Client: The target is a bacterial ester cyclase: MAVIRRWCDEGWTKGHVDVADEIIHPNFKVHGAGGQVVEPGIEGLKQLIQTWRTGFPDAVQRVDDIFAVGDKVCVRLTWEGTHLGEFLGVPPSGKKVSVGTIGIDRVVDGKVVEGWGELDMYGLFMTIGGIKSTTESGG
My starting minibinder is: MLYILYFVFGHLSKTPPAREAIRIMRTFKGSDKELVDRLYEFMKKNPDSDLDQILLRVVDYFRRKMNQ

Folding the sequences together gives this model.
């Protein structure tokens, strides 16, 4: 449990992405993309955090609930931030976002080796104005 | 590899376009630029849904960055 709290606070909230070198296994696997398993690598995770923090520099991951069964840690968290920078092609909107998520991480010998999770990306894009009818959609 | 693309596609939809894009990413053998161009052409064919618009926007963002 302490590893997951540290990842949320130091990695995501504080932006200290080098903590990933200490707590993320280099062969970390992610499940979820259509039943696919991918290995993002530590650099992939650092780039993900940096992309989110560029769009939302005041971002906070608040741990709402956390528990462990065996080698798996279940975490319920709320991700919050203000859209003050460009995010994946969407110019800053000034909108505040709050996204809840539930994830499962498998931790072995103090390192995160595997993860499952869901996030409402659709709702996020609807809030910041990233989904609009385009001329191509209309025409 | 652009893990961000996997992240976005995996969290947005279980639709056939998103699943096919994931399959393309898994099996593609080439540079990241070549992959992004391949995904852009694939997603361009289905611009009519809100989900397709999100996915195309993200892919186009990376395509433009790699061309600058």
């Amino acid at each position: 449990m302490a590893v997951i709290r540290r990842w949320c606070d130091e990695g995501w909230t504080k932006g200290h992405v080098d903590v990933a070198d200490e707590i993320i296994h280099p062969n970390f696997k992610v499940h979820g993309a259509g039943g696919q398993v991918v290995e993002p690598g530590i650099e992939g995770l650092k780039q993900l955090i940096q992309t989110w923090r560029t769009g939302f520099p005041d971002a906070v991951q608040r741990v709402d609930d956390i528990f462990a069964v065996g080698d798996k840690v279940c975490v319920r968290l709320t991700w919050e931030g203000t859209h003050l920078g460009e995010f994946l092609g969407v110019p800053p909107s000034g909108k505040k976002v709050s996204v809840g998520t539930i994830g499962i991480d498998r931790v072995v010998d103090g390192k995160v080796v595997e993860g499952w999770g869901e996030l409402d990306m659709y709702g996020l894009f609807m809030t910041i104005g990233g989904i609009k009818s385009t001329t191509e959609s209309g025409g | 590899m652009l893990y961000i693309l996997y992240f976005v596609f995996g969290h947005l939809s279980k639709t056939p376009p998103a699943r096919e894009a994931i399959r393309i990413m898994r099996t593609f053998k080439g540079s990241d630029k070549e992959l992004v161009d391949r995904l852009y052409e694939f997603m361009k064919k289905n611009p009519d849904s809100d989900l397709d618009q999100i996915l195309l926007r993200v892919v186009d963002y990376f395509r433009r960055k790699m061309n600058q």
What is the site like?

Consultant: It combines hydrophobic side chains from helices and loops with a strand region offering polar groups. All structures and outcomes here are computed, with no measured affinities behind them. In each contact we discuss, the residue doing the touching is the binder's and its partners are the target's.

Client: Arg26 hydrogen-bonds to Gln36, and Gln53 grazes Ile131, Lys132 and Thr134. True or false: R26L/Q53E changes binding very little.

Consultant: True, as predicted, so the start remains the current lead. The mutant has no reliable pose to explain why.

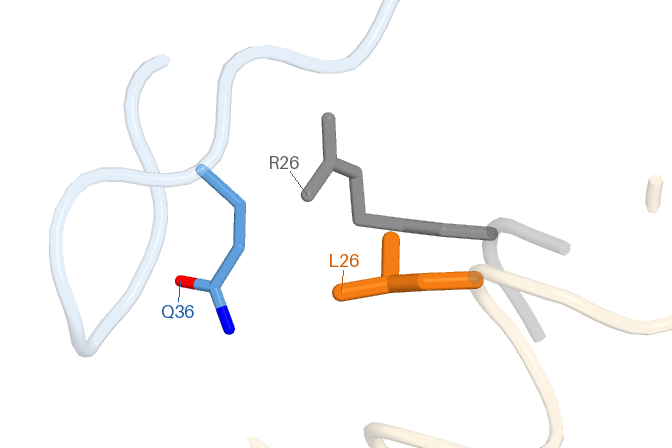
R26L beside target Gln36, with the old side chain gray, the new one orange and target residues blue. These views use one predicted model apiece and draw its polar contacts as dashes; the text goes by what most predictions agree on, which may be fewer bonds.

Client: Suppose we introduce Y3H/R57M/V58A. Tyr3 nestles among Val30, Val38, Pro40, Gly44, Leu45 and Leu48; Arg57 brushes Leu88, and Val58 rests on it. What happens?

Consultant: Predicted binding weakens. The placement is uncertain, but histidine and alanine may give up hydrophobic contact.

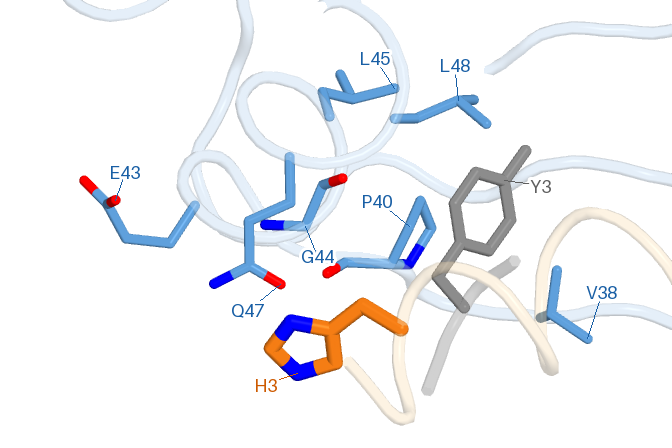
Y3H amid target Val38, Pro40, Leu45 and Leu48.

Client: Judge Y3M/R57W, replacing that same tyrosine and arginine: does binding drop?

Consultant: Yes, it is predicted to drop, again without a dependable pose. Both mutants lose Tyr3, suggesting its ring matters, though neither isolates it.

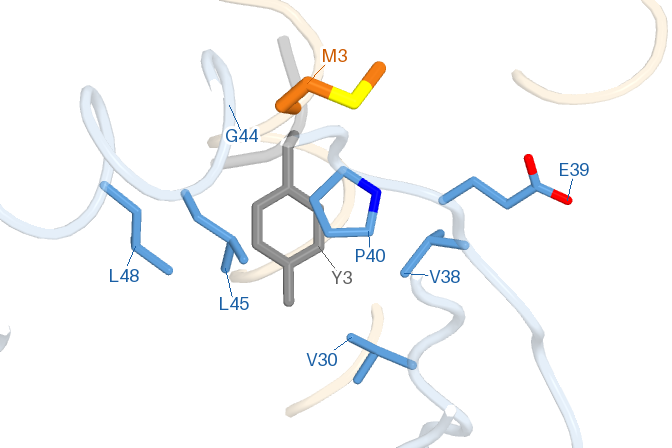
Y3M amid target Val30, Val38, Pro40 and Leu48.

Client: Evaluate R26N/D50W: better, worse or equivalent? Arg26 hydrogen-bonds to Gln36, and Asp50 to Tyr122.

Consultant: A worse binder, by prediction. Losing those bonds could be responsible, but the new geometry is unresolved.

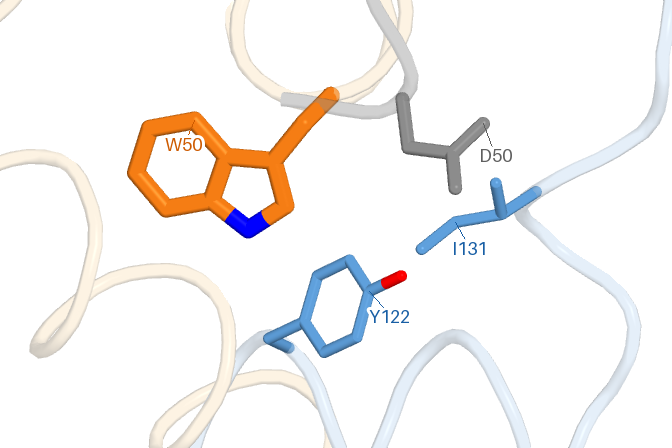
D50W, laid onto the earlier design's pose, near target Tyr122 and Ile131.

Client: Does M1N/I4V/Y6R/M25L give better affinity? Ile4 touches Leu48 and Thr51, Tyr6 touches Val38, and neither methionine has a steady partner.

Consultant: Yes, better predicted affinity, making this the current lead. Asn1 grazes Gln47, Val4 keeps Leu48, Arg6 skims Val38, and Leu25 makes no lasting contact. Elsewhere, Val8 gains Met121 and Tyr61 loses Glu86. These contacts don't clearly explain the gain.

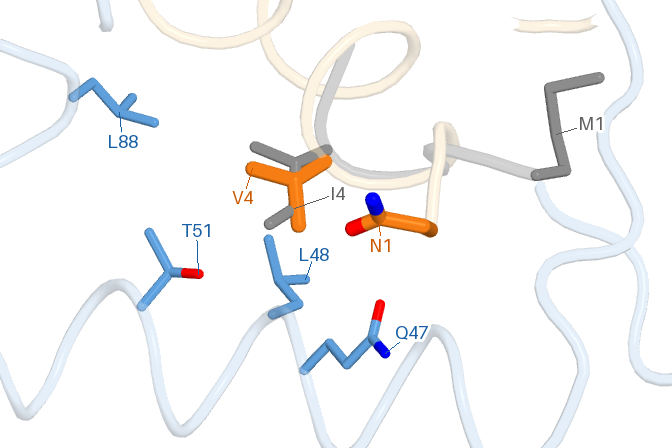
I4V and M1N near target Gln47, Leu48, Thr51 and Leu88.

Client: Asn1 grazes Gln47, and Tyr61 lies against Leu88 and Gly89. N1D/Y61K would impair recognition. True?

Consultant: True, modelled recognition suffers greatly. No trustworthy pose emerges, but lysine may cover that target loop less well than an aromatic ring.

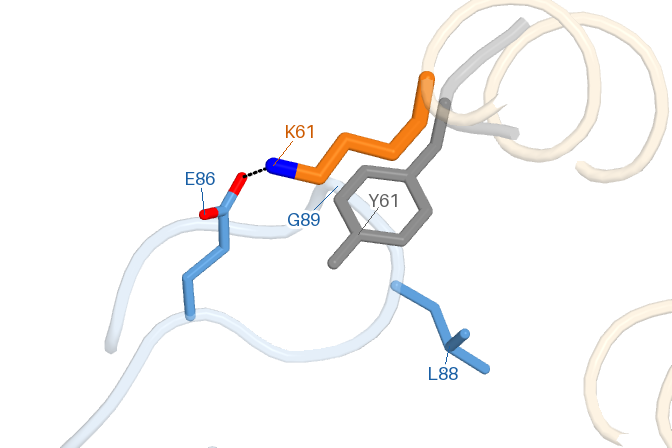
Y61K near target Glu86, Leu88 and Gly89.

Client: True or false: N1H/V4N changes little, given Asn1's light touch on Gln47 and Val4's contact with Leu48.

Consultant: False; predicted binding deteriorates. The arrangement is unclear, though polar asparagine probably suits the target's leucine poorly.

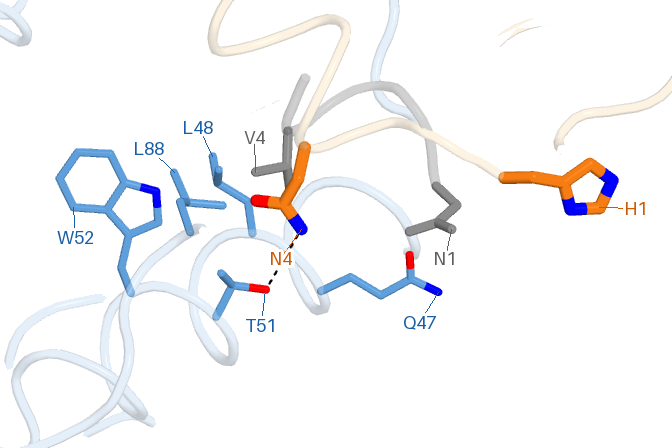
V4N and N1H near target Gln47, Leu48 and Trp52.

Client: Suppose we make I22N/R57N. Ile22 just reaches Gln36, while Arg57 now hydrogen-bonds to the backbones of Gly89 and Gly130. What follows?

Consultant: Binding is expected to improve, and this becomes the current lead. Asn22 hydrogen-bonds to Gln36, and Asn57 keeps the Gly130 bond. Pairing two amides plausibly helps, although either edit could contribute.

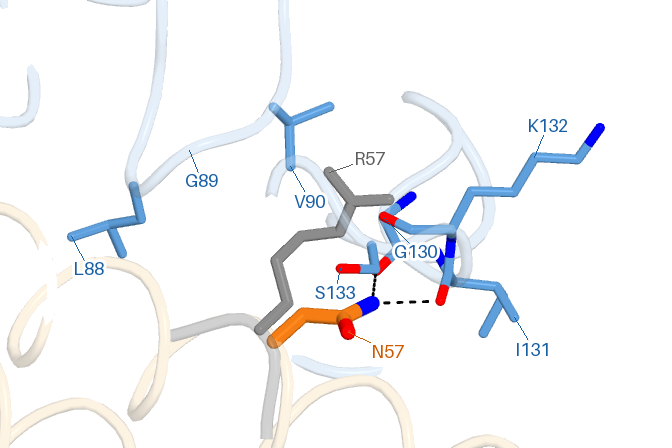
R57N near target Gly89 and Gly130.

Client: Judge V4W/R6F/H11M: does binding drop? Val4 touches Gln47 and Leu48, and Arg6 touches Val38. His11 contacts Glu118, Leu119 and Met121, bonding to Leu119's backbone.

Consultant: Yes, computed binding drops. Trp4 reaches further, to Trp52, Phe87 and Leu88, and Phe6 keeps Val38. However, Met11 lacks the backbone bond and Phe7 loses Trp52, perhaps crowded out by the new tryptophan.

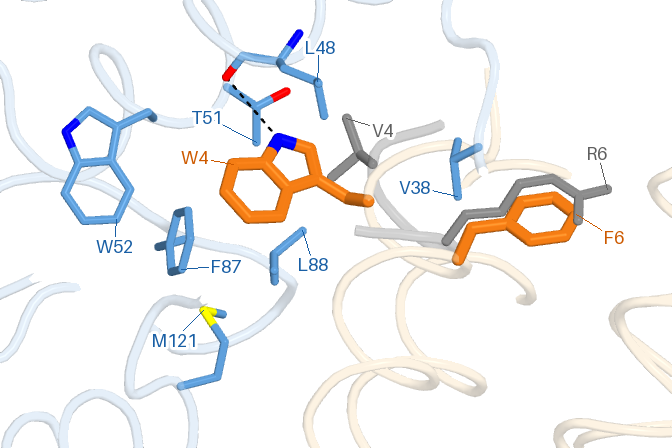
V4W and R6F near target Val38, Leu48, Trp52 and Phe87.

Client: Evaluate P47A/I54F: better, worse or equivalent? Pro47 has no steady partner; Ile54 sits against Tyr122, Phe125 and Ile131.

Consultant: A better predicted binder, so both edits carry forward. Ala47 also lacks a partner, while Phe54 meets Phe125, Gly130 and Ile131. Its ring may fill this hydrophobic patch better, though contacts also shift along the binder's first helix.

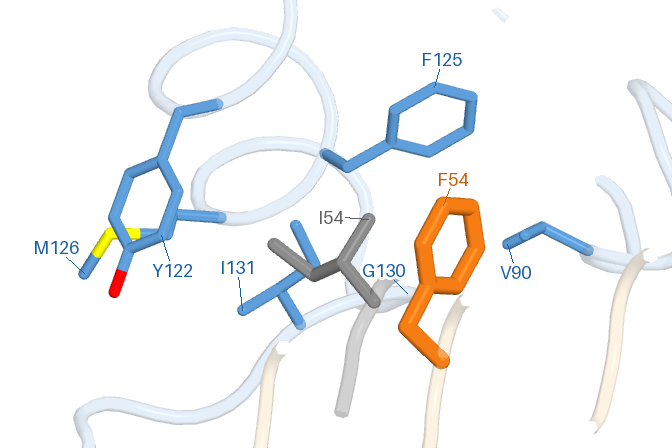
I54F near target Tyr122, Phe125, Gly130 and Ile131.

Client: Does F7D/D50H/Y61E improve affinity? Phe7 touches Leu48, Trp52 and Met121; Asp50 touches Lys132 and bonds to Thr134's backbone; Tyr61 covers Leu88 and Gly89.

Consultant: No, predicted affinity is poorer. Asp7 keeps only Leu48, His50 bonds to Lys132's backbone, and Glu61 approaches Glu86. Charge in a greasy patch and repulsion between acids are both plausible costs.

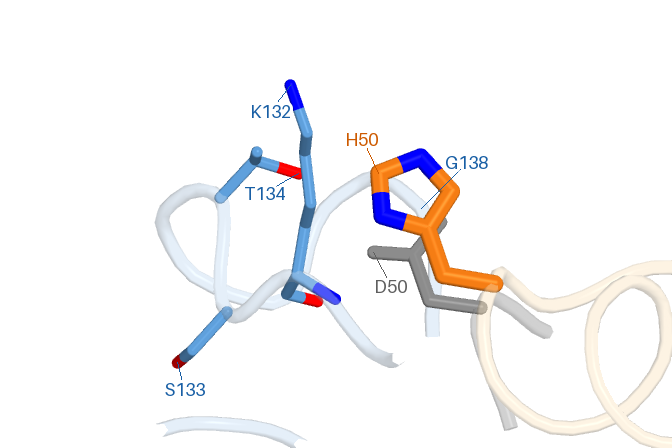
D50H near target Lys132 and Thr134.

Client: His11 now rests on Leu119 and Met121, and Asn22 only brushes Gln36. H11Y/N22I would impair recognition. True?

Consultant: True, according to the predictions. Tyr11 bonds to Gly117's backbone and Ile22 leans on Gln36, so the contacts offer no obvious reason.

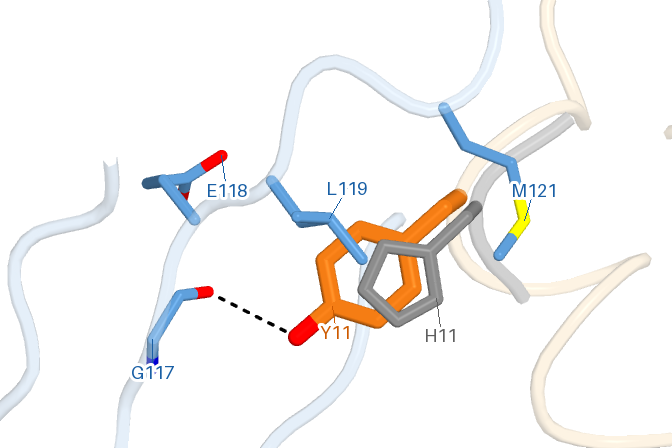
H11Y near target Gly117, Glu118, Leu119 and Met121.

Client: True or false: F7Q/H11S/D50E changes binding very little. Phe7 still touches Leu48, Trp52 and Met121, His11 meets Leu119 and Met121, and Asp50 meets Lys132 and Thr134.

Consultant: False; modelled binding improves, giving a new current lead. Gln7 touches Leu48 and hydrogen-bonds to Trp52, Ser11 bonds to the backbones of Leu119 and Met121, and Glu50 keeps Lys132. A small hydroxyl may fit that backbone well, and neutral glutamine should be easier to bury than aspartate, but the credit can't be divided.

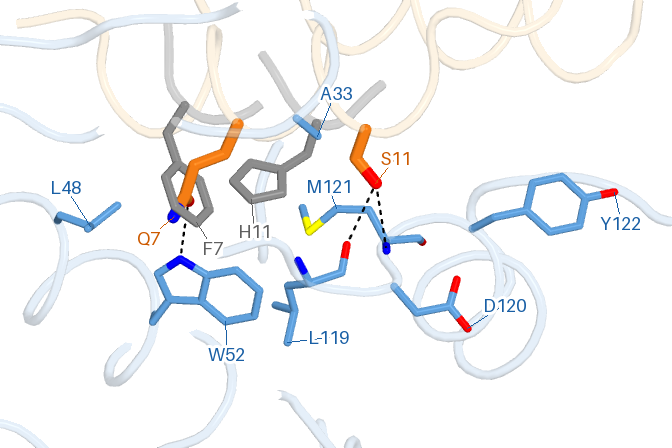
H11S and F7Q near target Leu48, Trp52, Leu119 and Met121.

Client: Suppose we add V4L/L51V, where Val4 contacts Leu48 and Leu88, and Leu51 contacts Tyr122. What happens?

Consultant: Predicted binding improves, and this mutant becomes the current lead. Leu4 adds Thr51, Trp52 and Phe87, and Val51 keeps Tyr122, although Gln7 loses its bond to Trp52. Leucine may fill the pocket without tryptophan's bulk, though its effect isn't isolated.

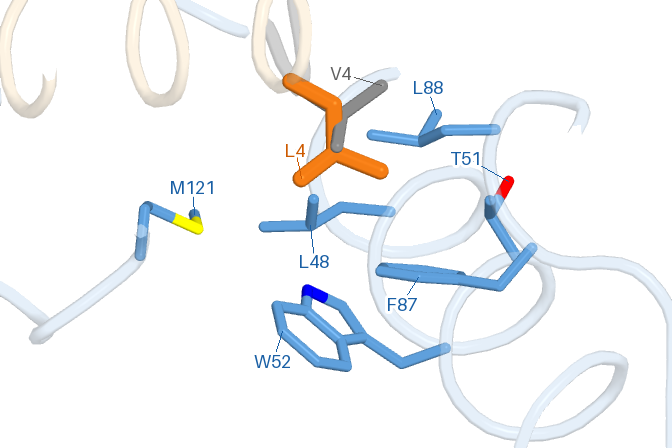
V4L amid target Leu48, Thr51, Trp52, Phe87 and Leu88.

Client: Judge S11Y/N22I: does binding drop? Ser11 bonds to Leu119's backbone and touches Met121; Asn22 bonds to Gln36 and Gly34's backbone.

Consultant: Yes, predicted binding drops sharply. Tyr11 spreads over Ala33, Glu118, Leu119 and Met121, bonding to Gly117's backbone instead. Ile22 merely touches Gly34, so its lost hydrogen bonds may contribute.

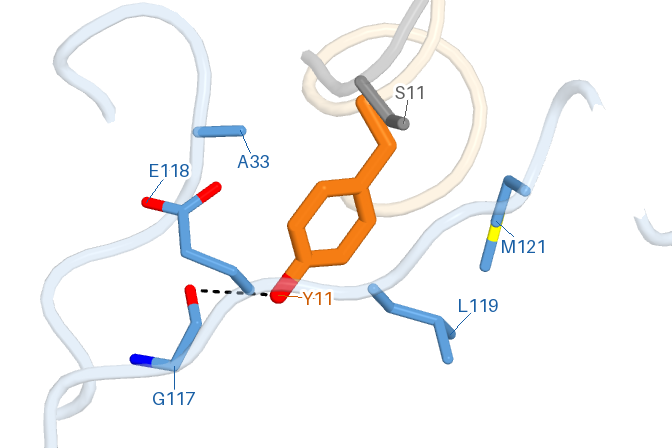
S11Y near target Ala33, Gly117, Leu119 and Met121.

Client: Evaluate S11Y/E50D: better, worse or equivalent? Ser11 has those same partners, and Glu50 touches Lys132.

Consultant: A far worse binder, as computed. Tyr11 bonds to the backbones of Gly117 and Leu119, and Asp50 keeps Lys132, but Leu4 loses Trp52 and Arg6 loses Gln36. Every mutant carrying Tyr11 fares worse, suggesting its bulk unsettles the fit.

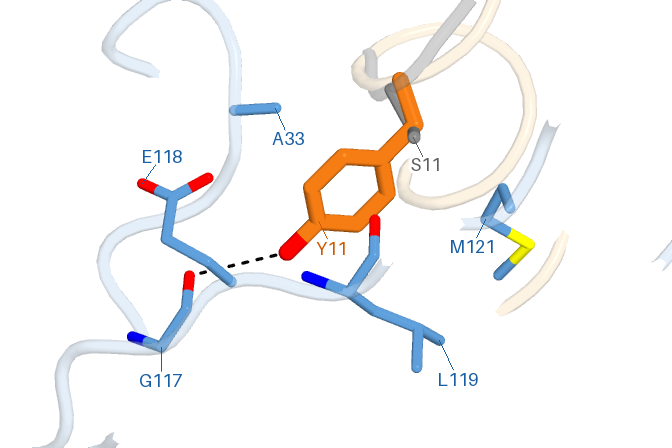
S11Y beside target Gly117, Glu118, Leu119 and Met121.

Client: Which design is best overall?

Consultant: The lead that follows V4L/L51V, predicted to bind far better than the start, with a confidently modelled interface: NLYLLRQVFGSLSKTPPAREANRILRTFKGSDKELVDRLYEFMKKNADSEVDQFLLNVVDYFRRKMNQ

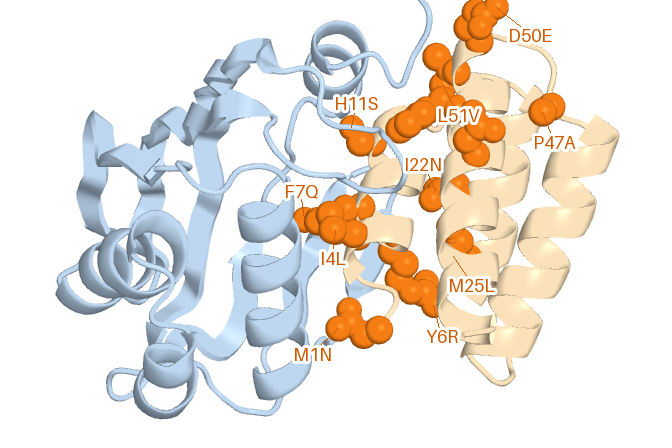
The final complex, with the target pale blue, the binder pale orange and side chains that differ from the start as orange spheres.

Client: So what does this target want?

Consultant: The predictions favor well-sized hydrophobic side chains: Tyr3 against Val30, Val38 and Leu45; Leu4 among Leu48, Trp52 and Phe87; Val8, Leu12 and Val51 around Met121 and Tyr122; Phe54 on Phe125 and Ile131; and Tyr61 and Phe62 over Leu88. They also favor hydrogen bonds from a small Ser11 to Leu119's backbone, and from Arg6, Asn22 and Arg26 to the target's Gly34 to Gln36 stretch.

Since the edits come in groups, the warnings are inferences. In the binder, avoid replacing Tyr3, putting very bulky or polar residues at position 4, placing charge at 7 or 61, or using tyrosine at 11 or isoleucine at 22.